Antibody recognition of a Bacillota mRNA interferase

A protein surface that mixes charged and nonpolar side chains poses a problem of compensation: every polar group that a binder strips of water needs a new partner, while the nonpolar groups need a close fit. The site considered here, formed by strands and loops of an mRNA interferase from Bacillota, is such a surface, and the binder is an antibody Fv. All structures and outcomes below come from computed models of the complex, not from measurement.

The target sequence is: MKEFIYRKGDVFLADLGIPHGSEQGGRRPVVIIQNDDGCVYSPTVTMVPMTTAIKKPFQKSHYILRYSDCIRYRSMVEAEQIQTIDKDRIIRRIGHLDPRDISGIEEAMRNHFGFDIPDCIEAP

The starting antibody is: VH: QVQLRESGPGLVKPSQTLSLTCTVSGDSINGPWDDWNWIRQRPGRGLEWIGYIDHEGITTYNPSLRSRIAISLETAKNQLSLRLSSVSAADTAIYYCARAILIIFEDFSSERIIFWGQGTLVTVSS VL: DIQMTQSPSSLSASVGDRVTITCRASHNINNNANWYQQKPGKAPKLLIYAAKNLKSGVPSRFSGSGSRTDFTLTISSLQPEDFAAYYCQQSLSNRYTFGQGTRLEIK

Computed backbone of the complex, before any changes:
Amino acid sequence: MKEFIYRKGDVFLADLGIPHGSEQGGRRPVVIIQNDDGCVYSPTVTMVPMTTAIKKPFQKSHYILRYSDCIRYRSMVEAEQIQTIDKDRIIRRIGHLDPRDISGIEEAMRNHFGFDIPDCIEAP
Amino acid sequence: QVQLRESGPGLVKPSQTLSLTCTVSGDSINGPWDDWNWIRQRPGRGLEWIGYIDHEGITTYNPSLRSRIAISLETAKNQLSLRLSSVSAADTAIYYCARAILIIFEDFSSERIIFWGQGTLVTVSS
Amino acid sequence: DIQMTQSPSSLSASVGDRVTITCRASHNINNNANWYQQKPGKAPKLLIYAAKNLKSGVPSRFSGSGSRTDFTLTISSLQPEDFAAYYCQQSLSNRYTFGQGTRLEIK
């Protein structure tokens, strides 16, 4: 049994299986977006898949990853593709994202979910 | 440009441990996208996967050989090794070191394919 | 473990012939099947990956098809250099397995 320690911003290779509809599937890199404390005993982990199909790169829920040792292809995450998957789907650790990428993904998630929208009249 | 070269004794006595080393040149064995494999081919037989090791040292072994296999990395020398214990004549084979690499052929739809070393014959005989 | 059953085990054919080699997986492996060619005294080399994708540099007379459990390698018009052993391989699981091989011989 593989026992990984999962940290936000870790990149793993995962088998997402046969996609249903427009969901991202197959064997691909995924980024852990769950906080570090939340998953030690859970059978699952929450992540966003990476894609090399760069469609709508300026959509606020999308984020283009920086190149690094673990990001060798022009790659994007789509916050709307967030999933919670069983840890048995995780195959191996690939690496860890630059903090700027982690912040960018978090901003894309905020934009997708609307978590940080205050009242607009605070326009002030 | 990546080359894999197996080395080790060509003759091993029964009941001893077969030990092989694979030297990798042209790339690092520390890359996260690759698995480093041992595969053998017994005389007149097909290919038999022995096991692999990844950059973090995590191993996966063929269940039929699992109790006798140890695969390890020597990162400083860019080498991987195979130890197969308690050998018999049935372990006489050409042993290949092999790199399983991830190929991207569309939107991260991917496959692992194997690049092979030249192979080294190991004979188990008294 | 996922077993790969390859047929035929040997095949005799002439230059110019069309040949077909099949491989059956014991489990659904989606499209995670690869094909390798091994010439005498040489290490295997990749021909087809993910069931149907031709590796760069491999002649177009080679093709692959199939999905789930049934996979086929086809050589449309045999050339003298194609007489070799051929192996299918599954890579769905981390414990790779190979078919037993097909020896293609000149008639």

Residues are numbered sequentially along each chain, not by an antibody scheme. Each design is made from, and compared with, the best design so far.

The first design carries heavy-chain I104F in CDR-H3. The starting antibody cannot be placed reliably on the target, so the isoleucine has no assignable contacts. The mutant is predicted to bind better, and I104F is kept. The phenylalanine rests against target P29 and Y73, which suggests that its broad ring helps to seat the loop.

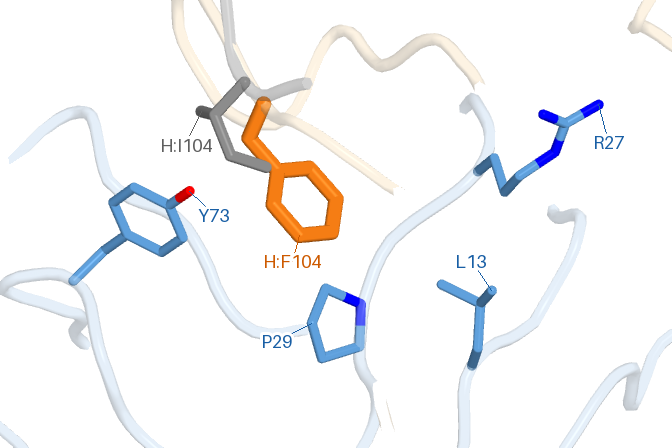
Heavy-chain I104F with target L13, R27, P29 and Y73, showing the old side chain in gray, the new one in orange and target residues in blue. Each close-up shows one of several predicted models, with close polar atoms joined by dashes; the text counts only contacts that most of the models share.

Heavy-chain E106P replaces a CDR-H3 glutamate that has no consistent target contact. Predicted binding is worse, and the glutamate stays. The complex is no longer well defined, perhaps because proline restricts the shapes open to the loop.

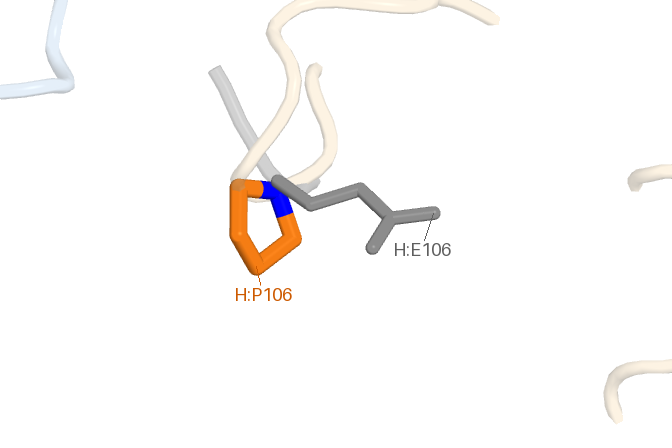
Heavy-chain E106P laid onto the earlier design's pose, with no target residue near enough to draw.

The next design pairs heavy-chain S109A in CDR-H3 with light-chain L92Q in CDR-L3. The serine has no stable partner on the target, while the leucine backbone hydrogen-bonds to target R27. This design is predicted to bind far better, and both mutations are carried forward.

The antibody shifts, and the A109 backbone now hydrogen-bonds to both the backbone and side chain of target R27. Light-chain Q92 retains the bond to R27 and adds one to target D15. Heavy-chain W33 meets target Y73, while heavy-chain L102 bonds to Y73 through its backbone and lies against target I94. These gains seem to outweigh contacts lost with target R92, R93 and A53, although neither mutation can be credited alone.

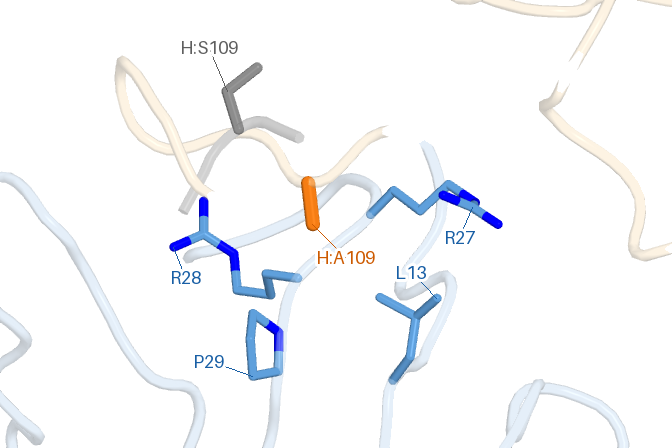
Heavy-chain S109A with target L13, R27, R28 and P29, the old binder laid onto the new pose.

Heavy-chain F108G removes a CDR-H3 ring that leans on target R27. Predicted binding is about the same, and the mutation is not adopted. Glycine only grazes R27 and heavy-chain L102 leaves target I94, but heavy-chain A109 closes against R27 and the heavy-chain D34 backbone bonds to target R92, which may compensate.

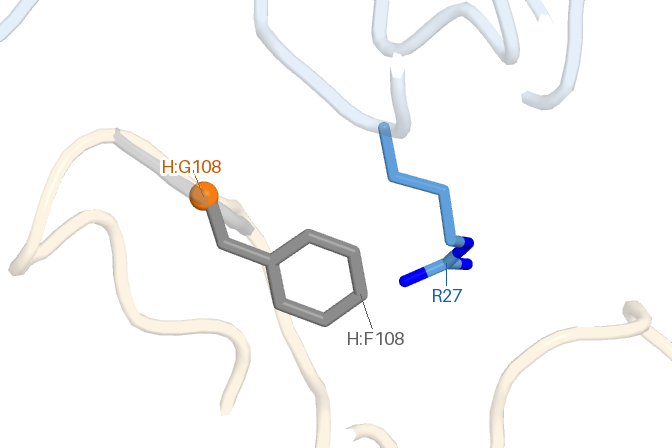
Heavy-chain F108G beside target R27.

Heavy-chain D107S changes a CDR-H3 aspartate that forms a salt bridge with target R28 and hydrogen bonds with R28, T51 and T52. The design is predicted to bind far worse and is set aside. Serine keeps only a backbone bond to R28, and heavy-chain W33 and L102 lose the contacts they had gained with target Y73 and I94. The carboxylate probably anchors the loop by satisfying the arginine and the threonines together.

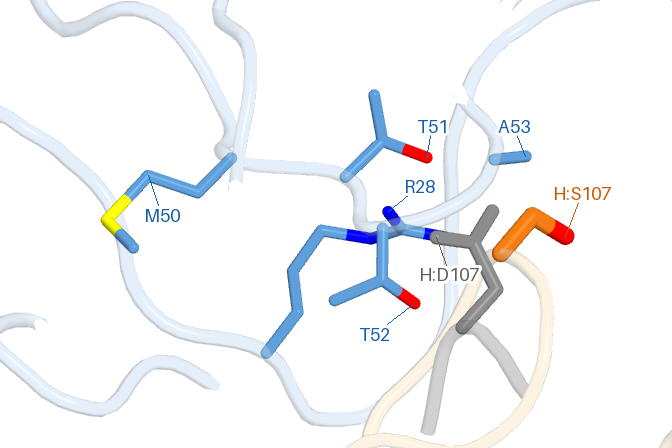
Heavy-chain D107S with target R28, M50, T51, T52 and A53.

Heavy-chain E106Y puts an aromatic ring where the glutamate now brushes target T52. Binding is predicted to be far worse, so E106 remains. Tyrosine engages T52 no more closely. Despite some new contacts elsewhere, the same W33 and L102 contacts disappear, and heavy-chain R112 approaches the like charge of target R27. Together with the proline result, this suggests that E106 supports the loop's conformation.

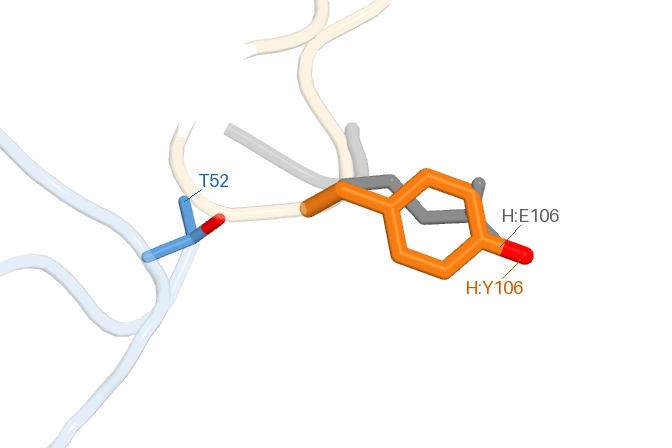
Heavy-chain E106Y beside target T52.

Heavy-chain S110N alters a CDR-H3 serine in marginal contact with target R27. This design is predicted to bind worse and is dropped. Asparagine finds no lasting partner, and heavy-chain W33, L102 and F104 all lose contacts with target Y73, possibly because the larger side chain nudges the loop.

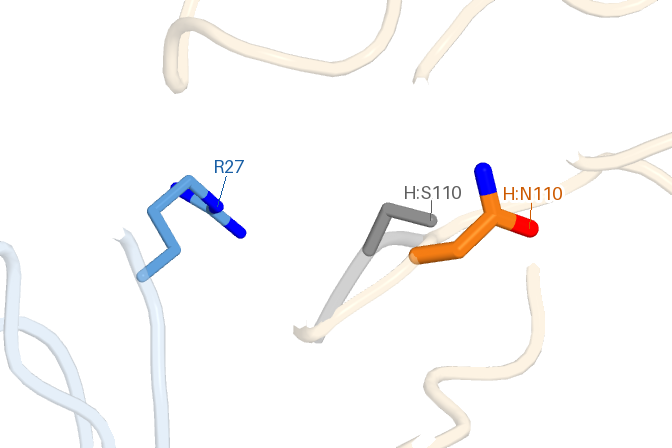
Heavy-chain S110N beside target R27.

Earlier in CDR-H3, heavy-chain I101P replaces an isoleucine that skims target R72 and Y73. Predicted binding is far worse, and isoleucine is retained. No reliable arrangement of the complex emerges; proline may distort the backbone leading into heavy-chain L102 and F104.

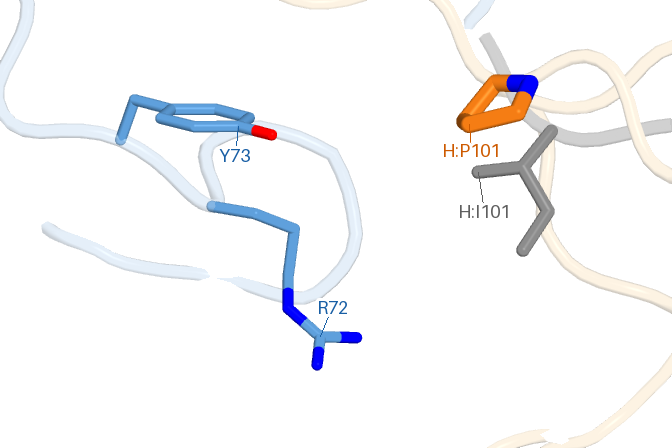
Heavy-chain I101P with target R72 and Y73.

Another design combines heavy-chain I58N in CDR-H2 with heavy-chain D107E. I58 lightly touches target K2 and F4, while D107 holds its network with target R28, T51 and T52. The pair is predicted to bind far worse and is discarded. The antibody has no dependable placement. Glutamate may be too long for the aspartate's site, but the effect of I58N cannot be separated.

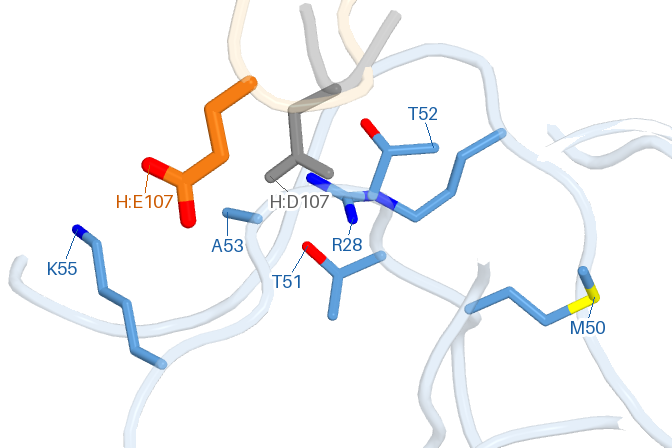
Heavy-chain D107E with target R28, T51, T52 and neighbouring residues.

Heavy-chain D35Q in CDR-H1 comes with heavy-chain A109P. D35 forms a salt bridge with target R92, and the A109 backbone bonds to target R27. The result is predicted to bind far worse, and neither mutation is kept. Both new residues still touch their arginines, but the polar bonds are gone, as are the W33 and L102 contacts with target Y73 and I94. Glutamine lacks the charge and proline lacks a backbone NH, so either could contribute.

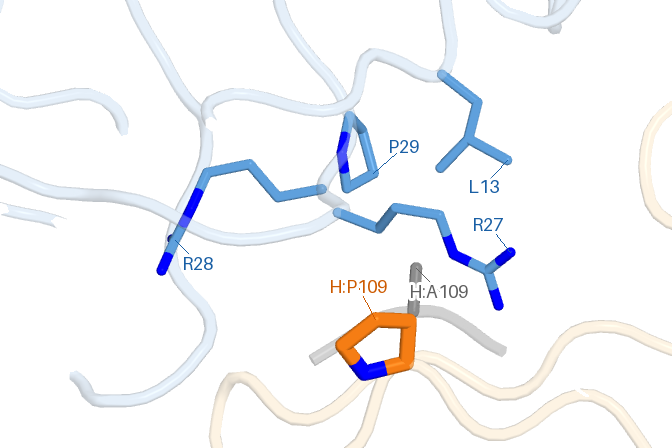
Heavy-chain A109P with target L13, R27, R28 and P29.

Heavy-chain E56W and A109W replace, respectively, a CDR-H2 glutamate salt-bridged to target R93 and the alanine bonded to target R27. Modelled binding is far worse, and the pair is rejected. With no trustworthy structure, lost charge and added bulk both remain plausible causes.

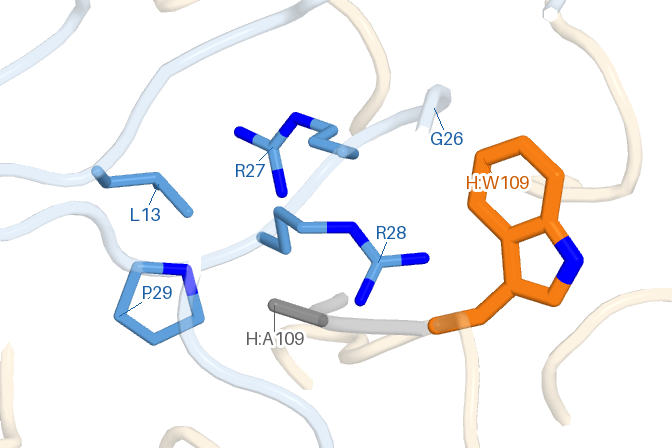
Heavy-chain A109W laid onto the earlier design's pose, with target L13, G26, R27, R28 and P29.

Heavy-chain A109E and E111N together move an acidic group along CDR-H3. Both original residues engage target R27, A109 through its backbone and E111 through a salt bridge. This design is predicted to bind far worse and is not retained. The antibody shifts, neither new residue holds the target, and the W33 and L102 contacts with target Y73 and I94 are lost. New contacts with target R28, A53 and R93 apparently cannot make up the difference.

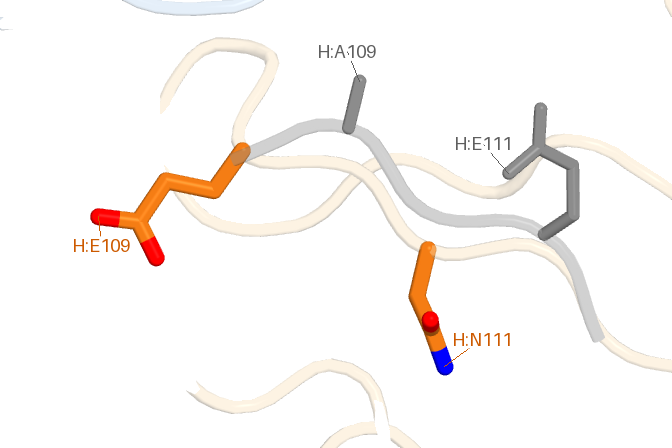
Heavy-chain A109E and E111N, the old binder laid onto the new pose, with no target residue near enough to draw.

Light-chain S91W enlarges a CDR-L3 residue whose backbone bonds to target R27. It is predicted to bind far worse, so serine stays. Tryptophan preserves the bond and adds packing against R27, yet heavy-chain W33 and L102 again lose their contacts with target Y73 and I94. Its bulk may disturb the seating of the heavy-chain loops.

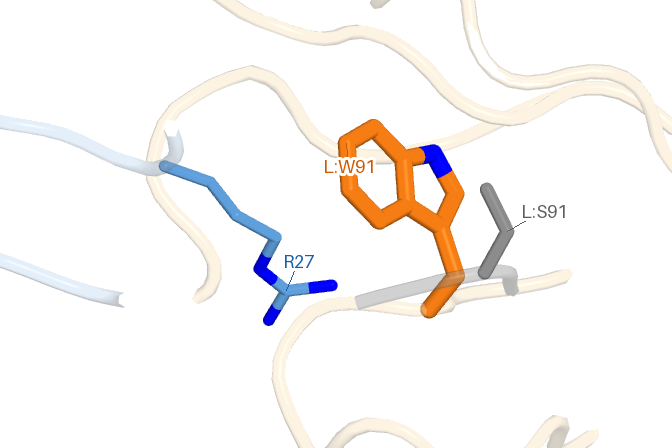
Light-chain S91W beside target R27.

Heavy-chain F104T removes the ring now nestled among target R28, P29, M50, T51, T52 and Y73. Predicted binding is worse, and phenylalanine remains. Threonine hydrogen-bonds to T52, and the antibody moves, gaining contacts with target R28 and R92 while losing others with C70, Y73 and R93. Like the original isoleucine, this smaller branched residue probably cannot fill the space.

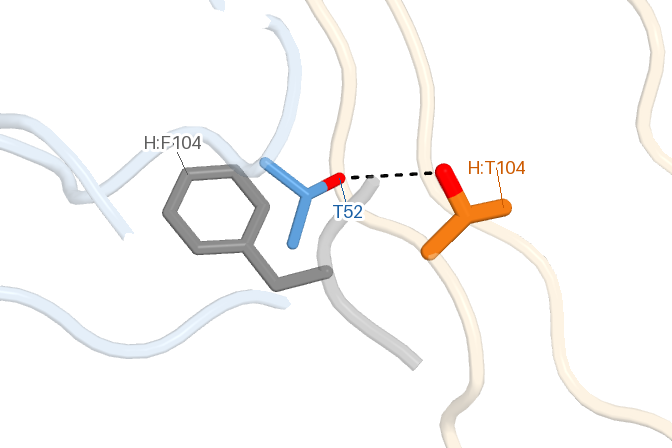
Heavy-chain F104T with target T52, the old binder laid onto the new pose.

Heavy-chain E56K reverses the charge of the glutamate that lies against target R93 in a salt bridge. The design is predicted to bind far worse and is discarded. The antibody has no well-defined position, consistent with an attraction to R93 becoming a repulsion.

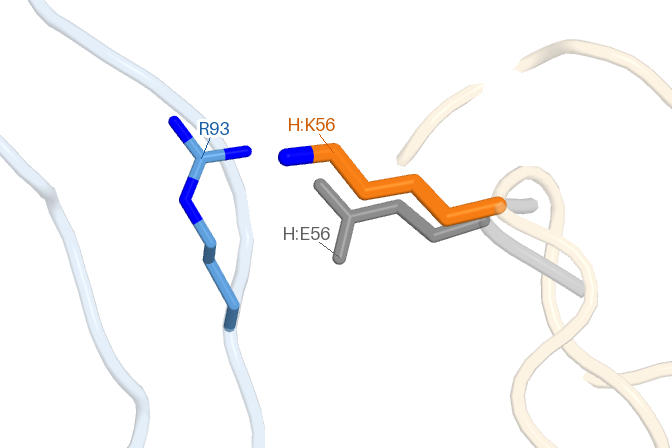
Heavy-chain E56K laid onto the earlier design's pose, beside target R93.

Heavy-chain P32G replaces a CDR-H1 proline that rests on target D69 and I94. This design is predicted to bind better, and the mutation is kept. Glycine trades that packing for a backbone hydrogen bond to target R92, and the heavy-chain E106 backbone gains one to target T52. Added flexibility may let CDR-H1 turn its backbone toward the arginine.

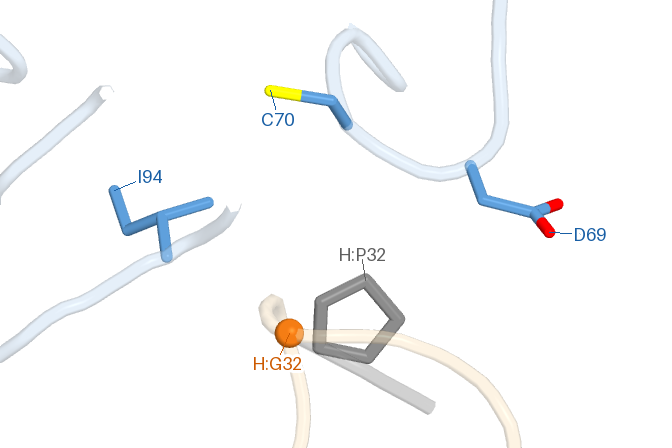
Heavy-chain P32G with target D69, C70 and I94.

The best design overall combines heavy-chain P32G, I104F and S109A with light-chain L92Q. It is predicted to bind far better than the starting antibody, with a confidently modelled interface.

Its sequence is: VH: QVQLRESGPGLVKPSQTLSLTCTVSGDSINGGWDDWNWIRQRPGRGLEWIGYIDHEGITTYNPSLRSRIAISLETAKNQLSLRLSSVSAADTAIYYCARAILIFFEDFASERIIFWGQGTLVTVSS VL: DIQMTQSPSSLSASVGDRVTITCRASHNINNNANWYQQKPGKAPKLLIYAAKNLKSGVPSRFSGSGSRTDFTLTISSLQPEDFAAYYCQQSQSNRYTFGQGTRLEIK

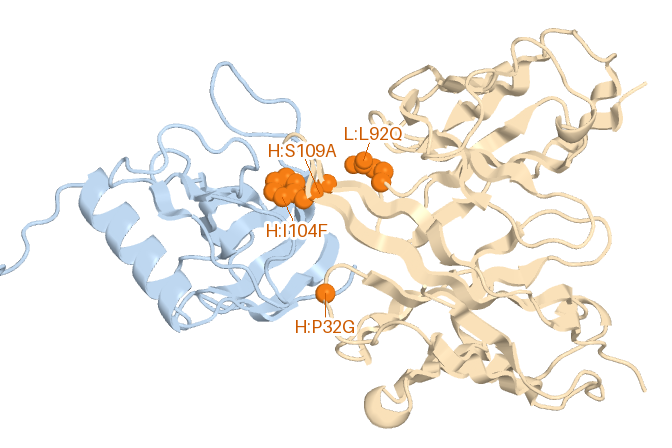
The whole final complex, with the target in pale blue, the binder in pale orange and side chains that differ from the start as orange spheres.

The predictions favor a binder that meets this target's arginines with acidic side chains and backbone hydrogen bonds. On the heavy chain, D107 serves target R28, T51 and T52, E56 pairs with R93, D34 with R72, and E111 with R27 and R92; single mutations support the first two. Target R27 is also held by the backbones of heavy-chain A109 and light-chain S91 and Q92, with the glutamine reaching target D15. Nonpolar packing calls for an aromatic ring at heavy-chain 104, accompanied by W33 and L102 across target L13, P29, Y73 and I94.

The models also prefer glycine at heavy-chain 32 and small residues at heavy-chain 110, light-chain 91 and probably heavy-chain 109, which is only ever changed alongside another position. The ring at heavy-chain 108 appears dispensable. They disfavor removing or reversing the paired acidic charges, placing proline at the tested CDR-H3 positions, and adding bulk at heavy-chain 106 or light-chain 91, where a local change can cost the contacts around target Y73 and I94.